Client: The target is heat shock protein 67B2 [Salmo salar], from Lepeophtheirus salmonis.

Target sequence: MSMGKQLVTRRIINFFLPDRVRSFASSVVLNPTIDYEEFEKYRKEHSKSVVIVDVRDPDELISPGAISGTVNVPLGEIANAFGELNVNEFSAKYGVEKPNATDPLVFFCLKGIRSQSAMDTVKALGFSNTANYVGSYLDWAEKNKS

Starting antibody Fv: VH: DVQLQESGPSLVKPSQTLSLTCSVTGDSISNRSWSWIRKFPGNRLEYMGYVSSYNVINYNPSLKSRISITRDTSKNQYYLDLNSVTTEDTATYYCANLILDYWGQGTLVTVSA VL: DIVLTQSPATLSVTPGNSVSLSCRASQSVFSLLHWYQQKSHESPRLLIKAGSQRMSGIPSRFSGSGSGTDFTLSINSVETEDFGMYFCQQNLNGKFTFGGGTKLEIK

Co-folded model of the target and the binder:
């Protein structure tokens, strides 16, 4: 049982800031490649400004499994989702608000290869704050056996 | 229902700039990403580039020194400019959305002295 | 750059027979391969997206298969309205290229 000290600190700071400042203050600038520790940090903070995208096919969320706090946008849907859908269509289809061009986006898949392609696709569309969790599901699952 | 229509000259002289307009109805152009494609005599298709919904440009590297794609959201139009054309640029030009499921009817542009 | 090689360049078929059109990518495009039909004097029409997903309104005689580098468009029981050009297209990493096309013509 571990609550992130950053979560508590960030909640206190965000409580006294306007929505516009709170959104800016909660934004993080991502390294293009992140590891397990960085991925878990972003996933566990309940950060509404960091969107974590699972680009696997939906059956992979059943077997080998899903990671909570993530949204599934299969690789074949990435260009449409980020380049064509408006904010209402995106939220209706994926259940989260469409990220702005500078909002932090983390991508992963099974082995980190499909997610690199997804990251490169959205970068070409104007999304400038993106990261690939290179270890992806296999790394995450291995580290969560214990 | 999204519809696209190309307009512009059908004949351009070598060394001039080819300028085309795509008029979009049925959606705001700020909501989507928009492409230009051309088809040469002999039925070869070439993707030319796009402007994203965030007004970010991506060009085919083979054209990057000569091509410009811009948009005007107040007119709901986006544009192609291709500089320094040669007869090799004779083609049917299409506008389309990013994922290429909405296409204009195409406009033939001939580059000839 | 990813090169898409379509074969054959021309395919002659009697209506009622089935055909397969090939598209080979110079490197893996995963499932990011799409099929278009273009009839004379018409704009291209998207038939199959992401390797195998048939678009709304496309007859069930059209199907796509494959992933990675080798993709196939199959047309079961070709009809007279199916004759025309067929193109594959990929969009890996936000970069778009087309294959050279296959002409489907009446035998």

Consultant: All structures and outcomes here are computed, not measured in experiments.

Client: Numbering each chain sequentially, what does heavy-chain N58R/I99T do?

Consultant: N58 grazes target A124, and I99, in CDR-H3, packs against target A79, N80 and E84. The pair is predicted to be beneficial and is kept. R58 rests on A124, T99 retains A79 and N80, and heavy-chain R32 moves its salt bridge from target E84 to E89. A smaller, polar residue may suit E84's surroundings, but neither edit is tested alone.

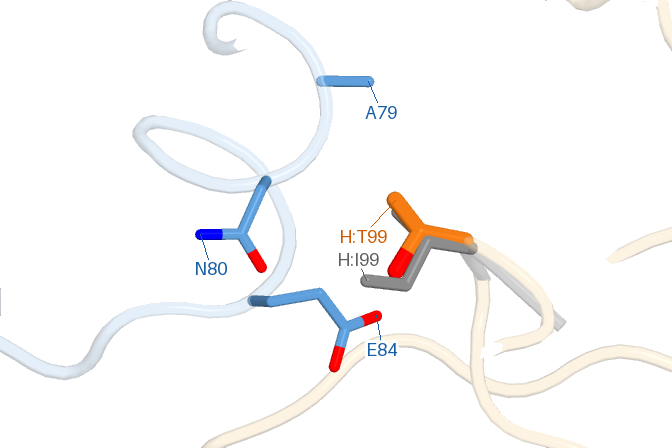
Heavy-chain I99T beside target A79, N80 and E84, with the old side chain gray, the new one orange and target residues blue. These views use one predicted model apiece and draw its polar contacts as dashes; a bond that most other predictions lack is treated as absent in the text.

Client: And light-chain G94L, in CDR-L3?

Consultant: G94 hardly reaches target T121. This edit brings a predicted gain and carries forward. Leucine packs against target T121 and L125, probably covering a nonpolar patch of helix that glycine cannot fill.

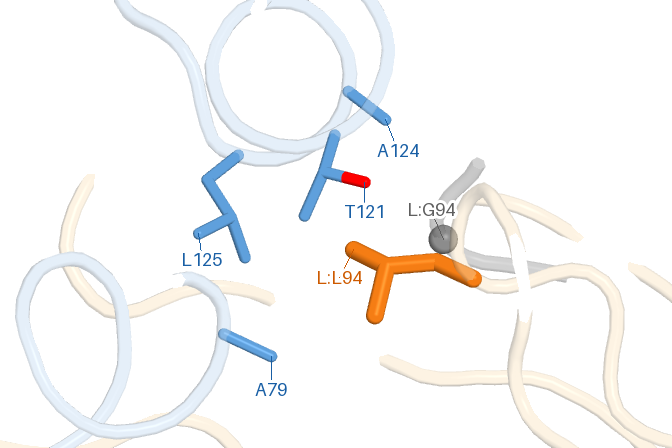
Light-chain G94L with target A79, T121, A124 and L125.

Client: What about heavy-chain S52G with light-chain L94I?

Consultant: S52 lies against target L125 and hydrogen-bonds to its backbone; L94 contacts target T121 and L125. The result is a predicted loss against the best design so far. Isoleucine keeps both neighbors while glycine holds nothing, so the missing serine is the likelier cause.

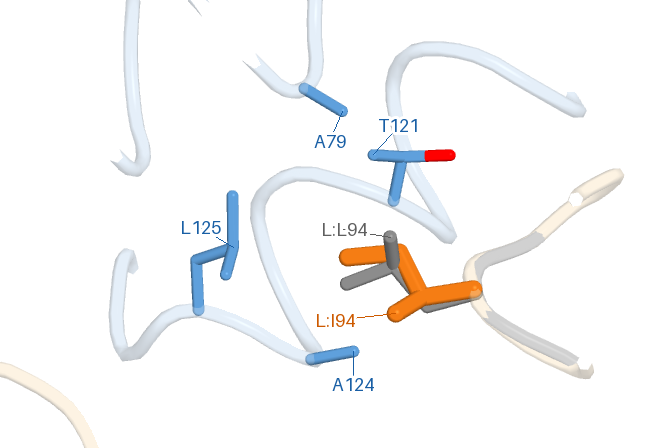
Light-chain L94I with target A79, T121, A124 and L125.

Client: How does heavy-chain Y102A with light-chain L32Y fare?

Consultant: Y102 brushes target E84, and L32 sits on target L75 and G76. This candidate is predicted to be strongly deleterious. Y32 keeps that packing and adds hydrogen bonds to target D57 and the G76 backbone, while A102 loses touch. The new bonds don't explain the drop; Y102 may have been supporting CDR-H3.

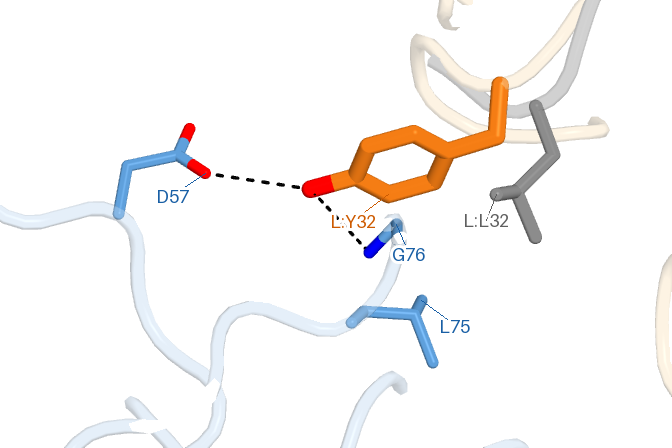
Light-chain L32Y with target D57, L75 and G76.

Client: Suppose we make heavy-chain Y54K/R58G/L98Y?

Consultant: Y54 packs against target A101 and F127, R58 now only skims target A124, and L98 lies on target E84, bonding to it through its own backbone. A large loss is predicted. K54 keeps its neighbors and adds target G126, G58 makes no contact, and Y98 settles on target A79 and L125. Light-chain L94 loses its packing, perhaps crowded out by the tyrosine, though any of the edits could contribute.

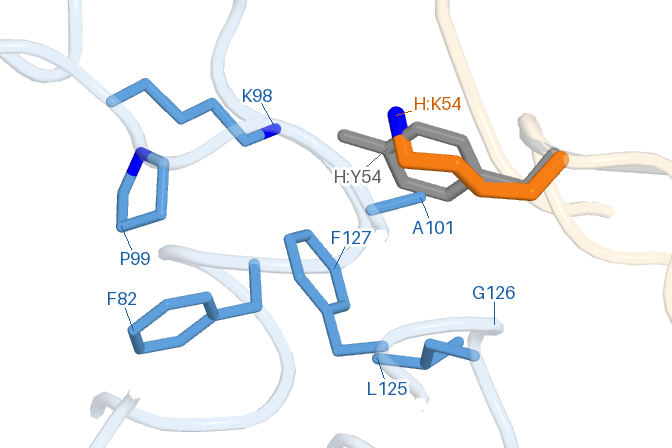
Heavy-chain Y54K near target A101, G126 and F127.

Client: What happens with heavy-chain Y54L and light-chain L92N/N93I?

Consultant: Y54 rests on target A101 and F127; L92 barely meets target S117, while N93 packs against it. The combination is predicted to be beneficial and becomes the best design so far. L54 spans target A101, G126 and F127, N92 hydrogen-bonds to S117, and I93 covers S117 and target D120. Leucine plausibly suits the nonpolar loop and an amide the serine hydroxyl, but the credit cannot be divided.

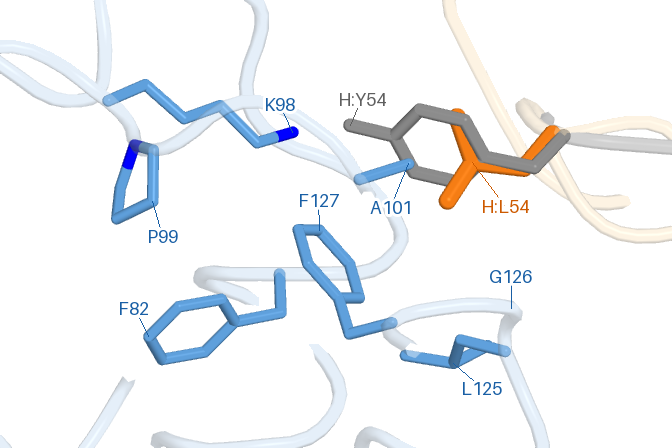
Heavy-chain Y54L near target A101, G126 and F127.

Client: How about heavy-chain N31T/R32P with light-chain L32E?

Consultant: N31 grazes target E84, R32 bonds to E84's backbone and pairs with target E89, and L32 contacts target L75. These edits are predicted to be deleterious. T31 gains a backbone bond to E84, but proline loses the arginine's bonds and may strain CDR-H1. E32 still meets L75, placing a charge against a hydrophobic side chain, which is probably costly.

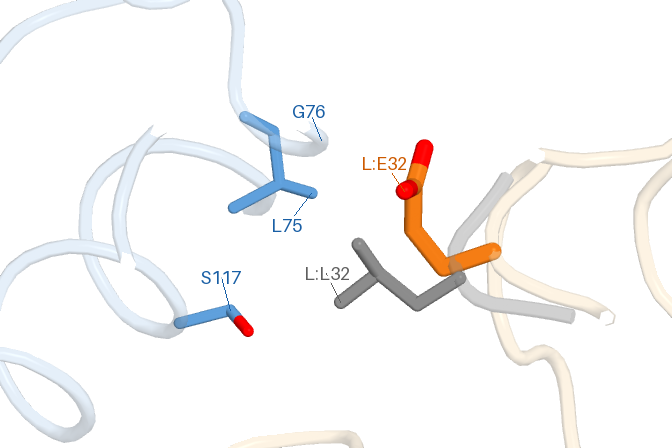
Light-chain L32E with target L75, G76 and S117.

Client: And heavy-chain S33V/Y50P?

Consultant: S33 hydrogen-bonds to target G83 through both backbone and hydroxyl, and to target E84 through its backbone. Y50 bonds to the backbone of target A124. The pair gives a predicted loss. Valine keeps only the backbone bond to G83, proline makes no contact, and heavy-chain S52 lets go of target L125. Removing hydroxyls that secure the target's backbone probably hurts.

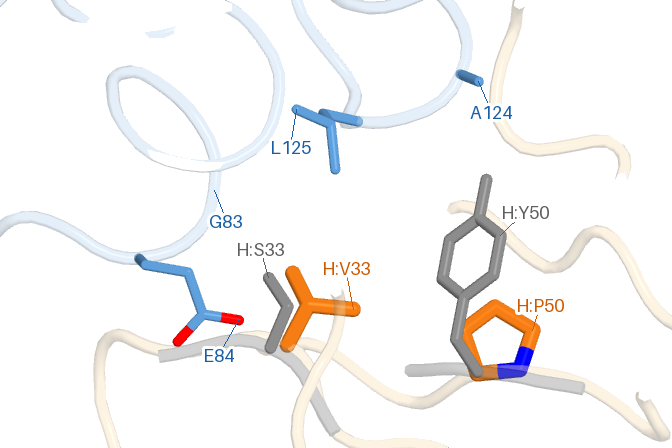
Heavy-chain S33V/Y50P with target G83, E84, A124 and L125.

Client: Does light-chain S31H matter?

Consultant: S31 only skims target G76. The edit is predicted to be neutral and is not kept. Histidine merely brushes target D57, suggesting that this position lies at the rim of the interface.

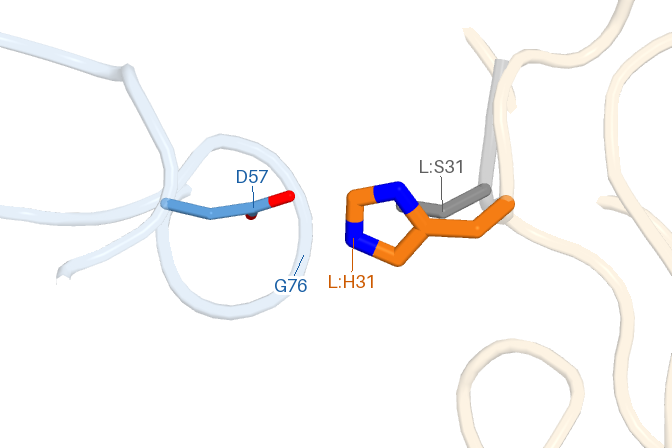
Light-chain S31H with target D57 and G76.

Client: What of heavy-chain L54I with light-chain L32G?

Consultant: L54 covers target A101, G126 and F127, and L32 covers target L75. The predicted loss is large. Isoleucine retains only G126, glycine touches nothing, and the antibody shifts on the target. Losing hydrophobic packing from both chains at once may unseat it.

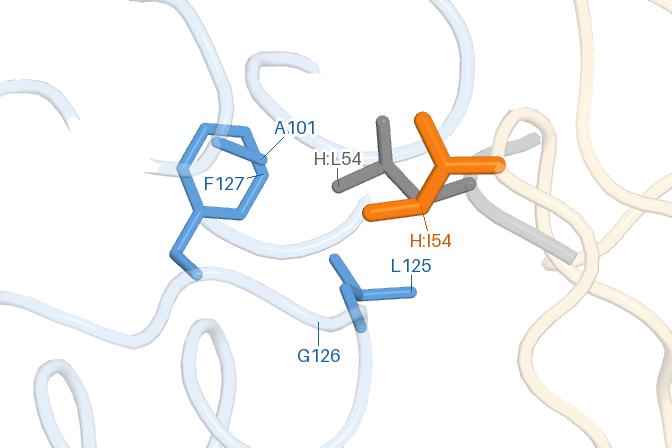
Heavy-chain L54I with target A101, L125, G126 and F127.

Client: Where does heavy-chain S33Y/R58V lead?

Consultant: S33 bonds to target G83 and E84, while R58 hardly touches target A124. This candidate is predicted to be deleterious. V58 stays marginal. Y33 gives up the serine's bonds, packs on G83 and target L125, and bonds to L125's backbone, while heavy-chain S52 loses its hold there. The ring seems to displace useful contacts.

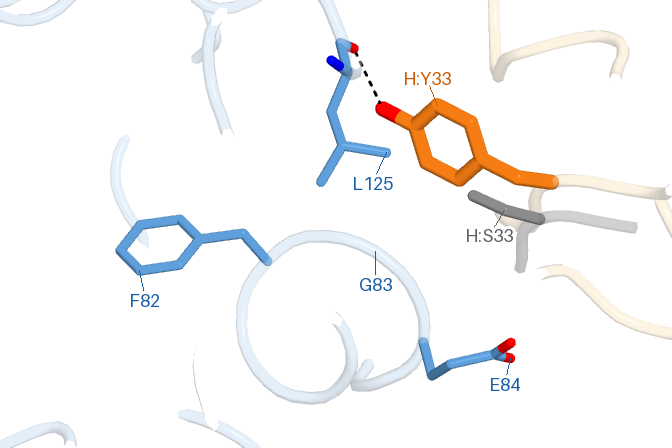
Heavy-chain S33Y with target F82, G83, E84 and L125.

Client: What if heavy-chain L98T joins light-chain F30A?

Consultant: L98's backbone bonds to target E84, and F30, in CDR-L1, packs against target L75, I113, R114 and S117. Together they bring a predicted loss. T98 preserves the bond, but A30 scarcely reaches L75. Emptying the space that the ring filled is the likelier explanation.

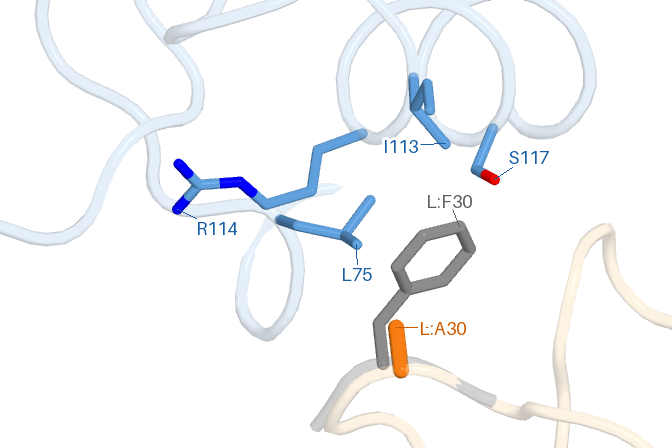
Light-chain F30A with target L75, I113, R114 and S117.

Client: And heavy-chain V56N with light-chain F30H/L94I?

Consultant: V56 rests on target L125, F30 on the patch around target I113, and L94 on target T121 and L125. Here too a loss is predicted. N56 keeps L125 and adds target G126 and a bond to target A124's backbone. H30 bonds to target S117 but loses I113, and I94 trades L125 for A124. The added hydrogen bonds apparently fail to repay the lost hydrophobic packing.

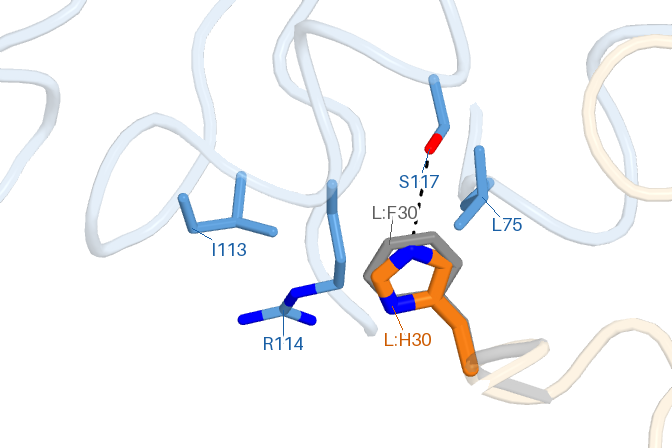
Light-chain F30H with target L75, I113, R114 and S117.

Client: What does heavy-chain R32S do alone?

Consultant: R32 bonds to target E84's backbone and forms a salt bridge with target E89. The swap is predicted to be neutral, so arginine stays. Serine loses both bonds but packs on E84, as do heavy-chain N97 and L98. The salt bridge therefore looks dispensable, and its removal is unlikely to explain the loss in the candidate containing R32P.

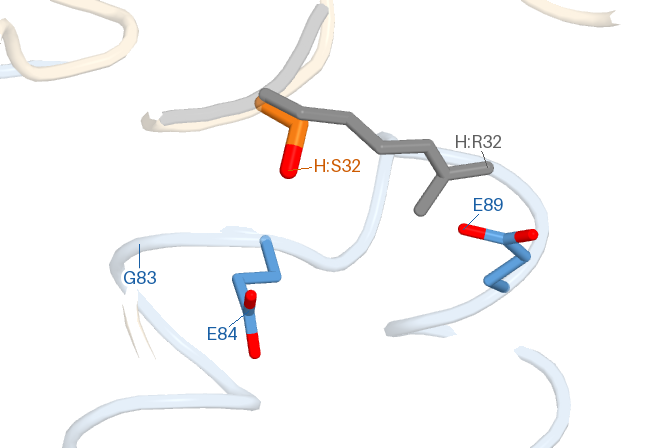
Heavy-chain R32S with target G83, E84 and E89.

Client: How does heavy-chain S53L/L98Y do?

Consultant: S53 brushes target F82 and G83, and L98 makes its backbone bond to target E84. The pair is predicted to be deleterious. L53 packs on G83, and Y98 keeps the bond while reaching target A79 and L125. However, light-chain I93 leaves target S117. Extra bulk may disturb neighboring contacts, as with the earlier Y98, though tyrosine is never tested alone.

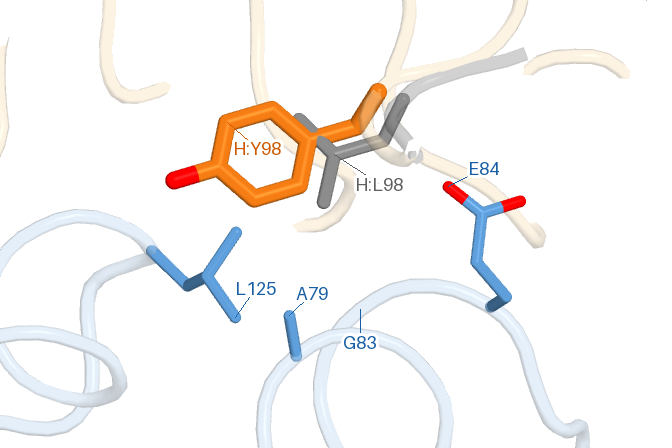
Heavy-chain L98Y with target A79, G83, E84 and L125.

Client: What about heavy-chain N31V?

Consultant: N31 barely reaches target E84. The prediction is neutral, and the edit is left out. Valine packs against target N86, while heavy-chain S33 and N97 lose their bonds to E84. Either the changes offset each other or those bonds matter little.

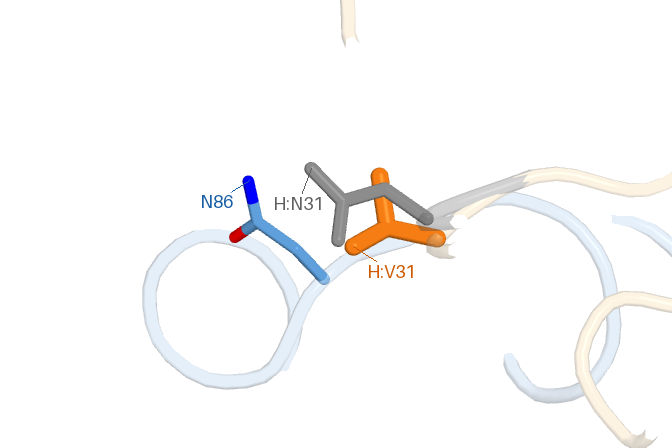
Heavy-chain N31V with target N86.

Client: Which design is best overall?

Consultant: The one with heavy-chain Y54L/N58R/I99T and light-chain L92N/N93I/G94L. It shows a large predicted gain over the start, with a confidently modelled interface.

Final sequences: VH: DVQLQESGPSLVKPSQTLSLTCSVTGDSISNRSWSWIRKFPGNRLEYMGYVSSLNVIRYNPSLKSRISITRDTSKNQYYLDLNSVTTEDTATYYCANLTLDYWGQGTLVTVSA VL: DIVLTQSPATLSVTPGNSVSLSCRASQSVFSLLHWYQQKSHESPRLLIKAGSQRMSGIPSRFSGSGSGTDFTLSINSVETEDFGMYFCQQNNILKFTFGGGTKLEIK

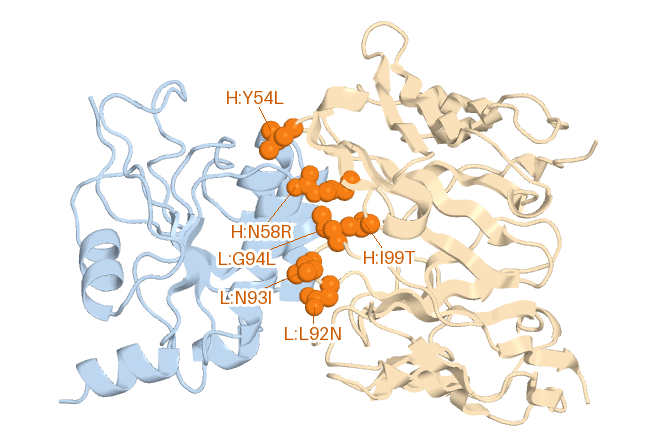
The final complex, with the target pale blue, the binder pale orange and side chains that differ from the start as orange spheres.

Client: So what does this target want from a binder?

Consultant: The predictions favor hydrophobic side chains fitted to its nonpolar patches. Light-chain L94 on target T121 and L125 is the only gain traced to a single edit. Grouped edits also support light-chain F30 on target L75, I113 and R114, light-chain L32 on L75, and heavy-chain L54 on target A101, G126 and F127.

They favor hydroxyls facing the target's backbone too: heavy-chain S33 at G83, Y50 at A124 and S52 at L125. Light-chain N92 and I93 supply an amide and a nonpolar partner for target S117. Heavy-chain N97 and L98 hold target E84, with a compact T99 against target A79. Position 31 in either chain and the heavy-chain R32 salt bridge appear more forgiving.

What they disfavor, though only in combined edits, is shrinking the hydrophobic residues or making them polar, tyrosine at heavy-chain 33 or 98 or light-chain 32, proline at heavy-chain 32 or 50, and trimming heavy-chain Y102. Extra hydrogen bonds alone do not guarantee a predicted gain.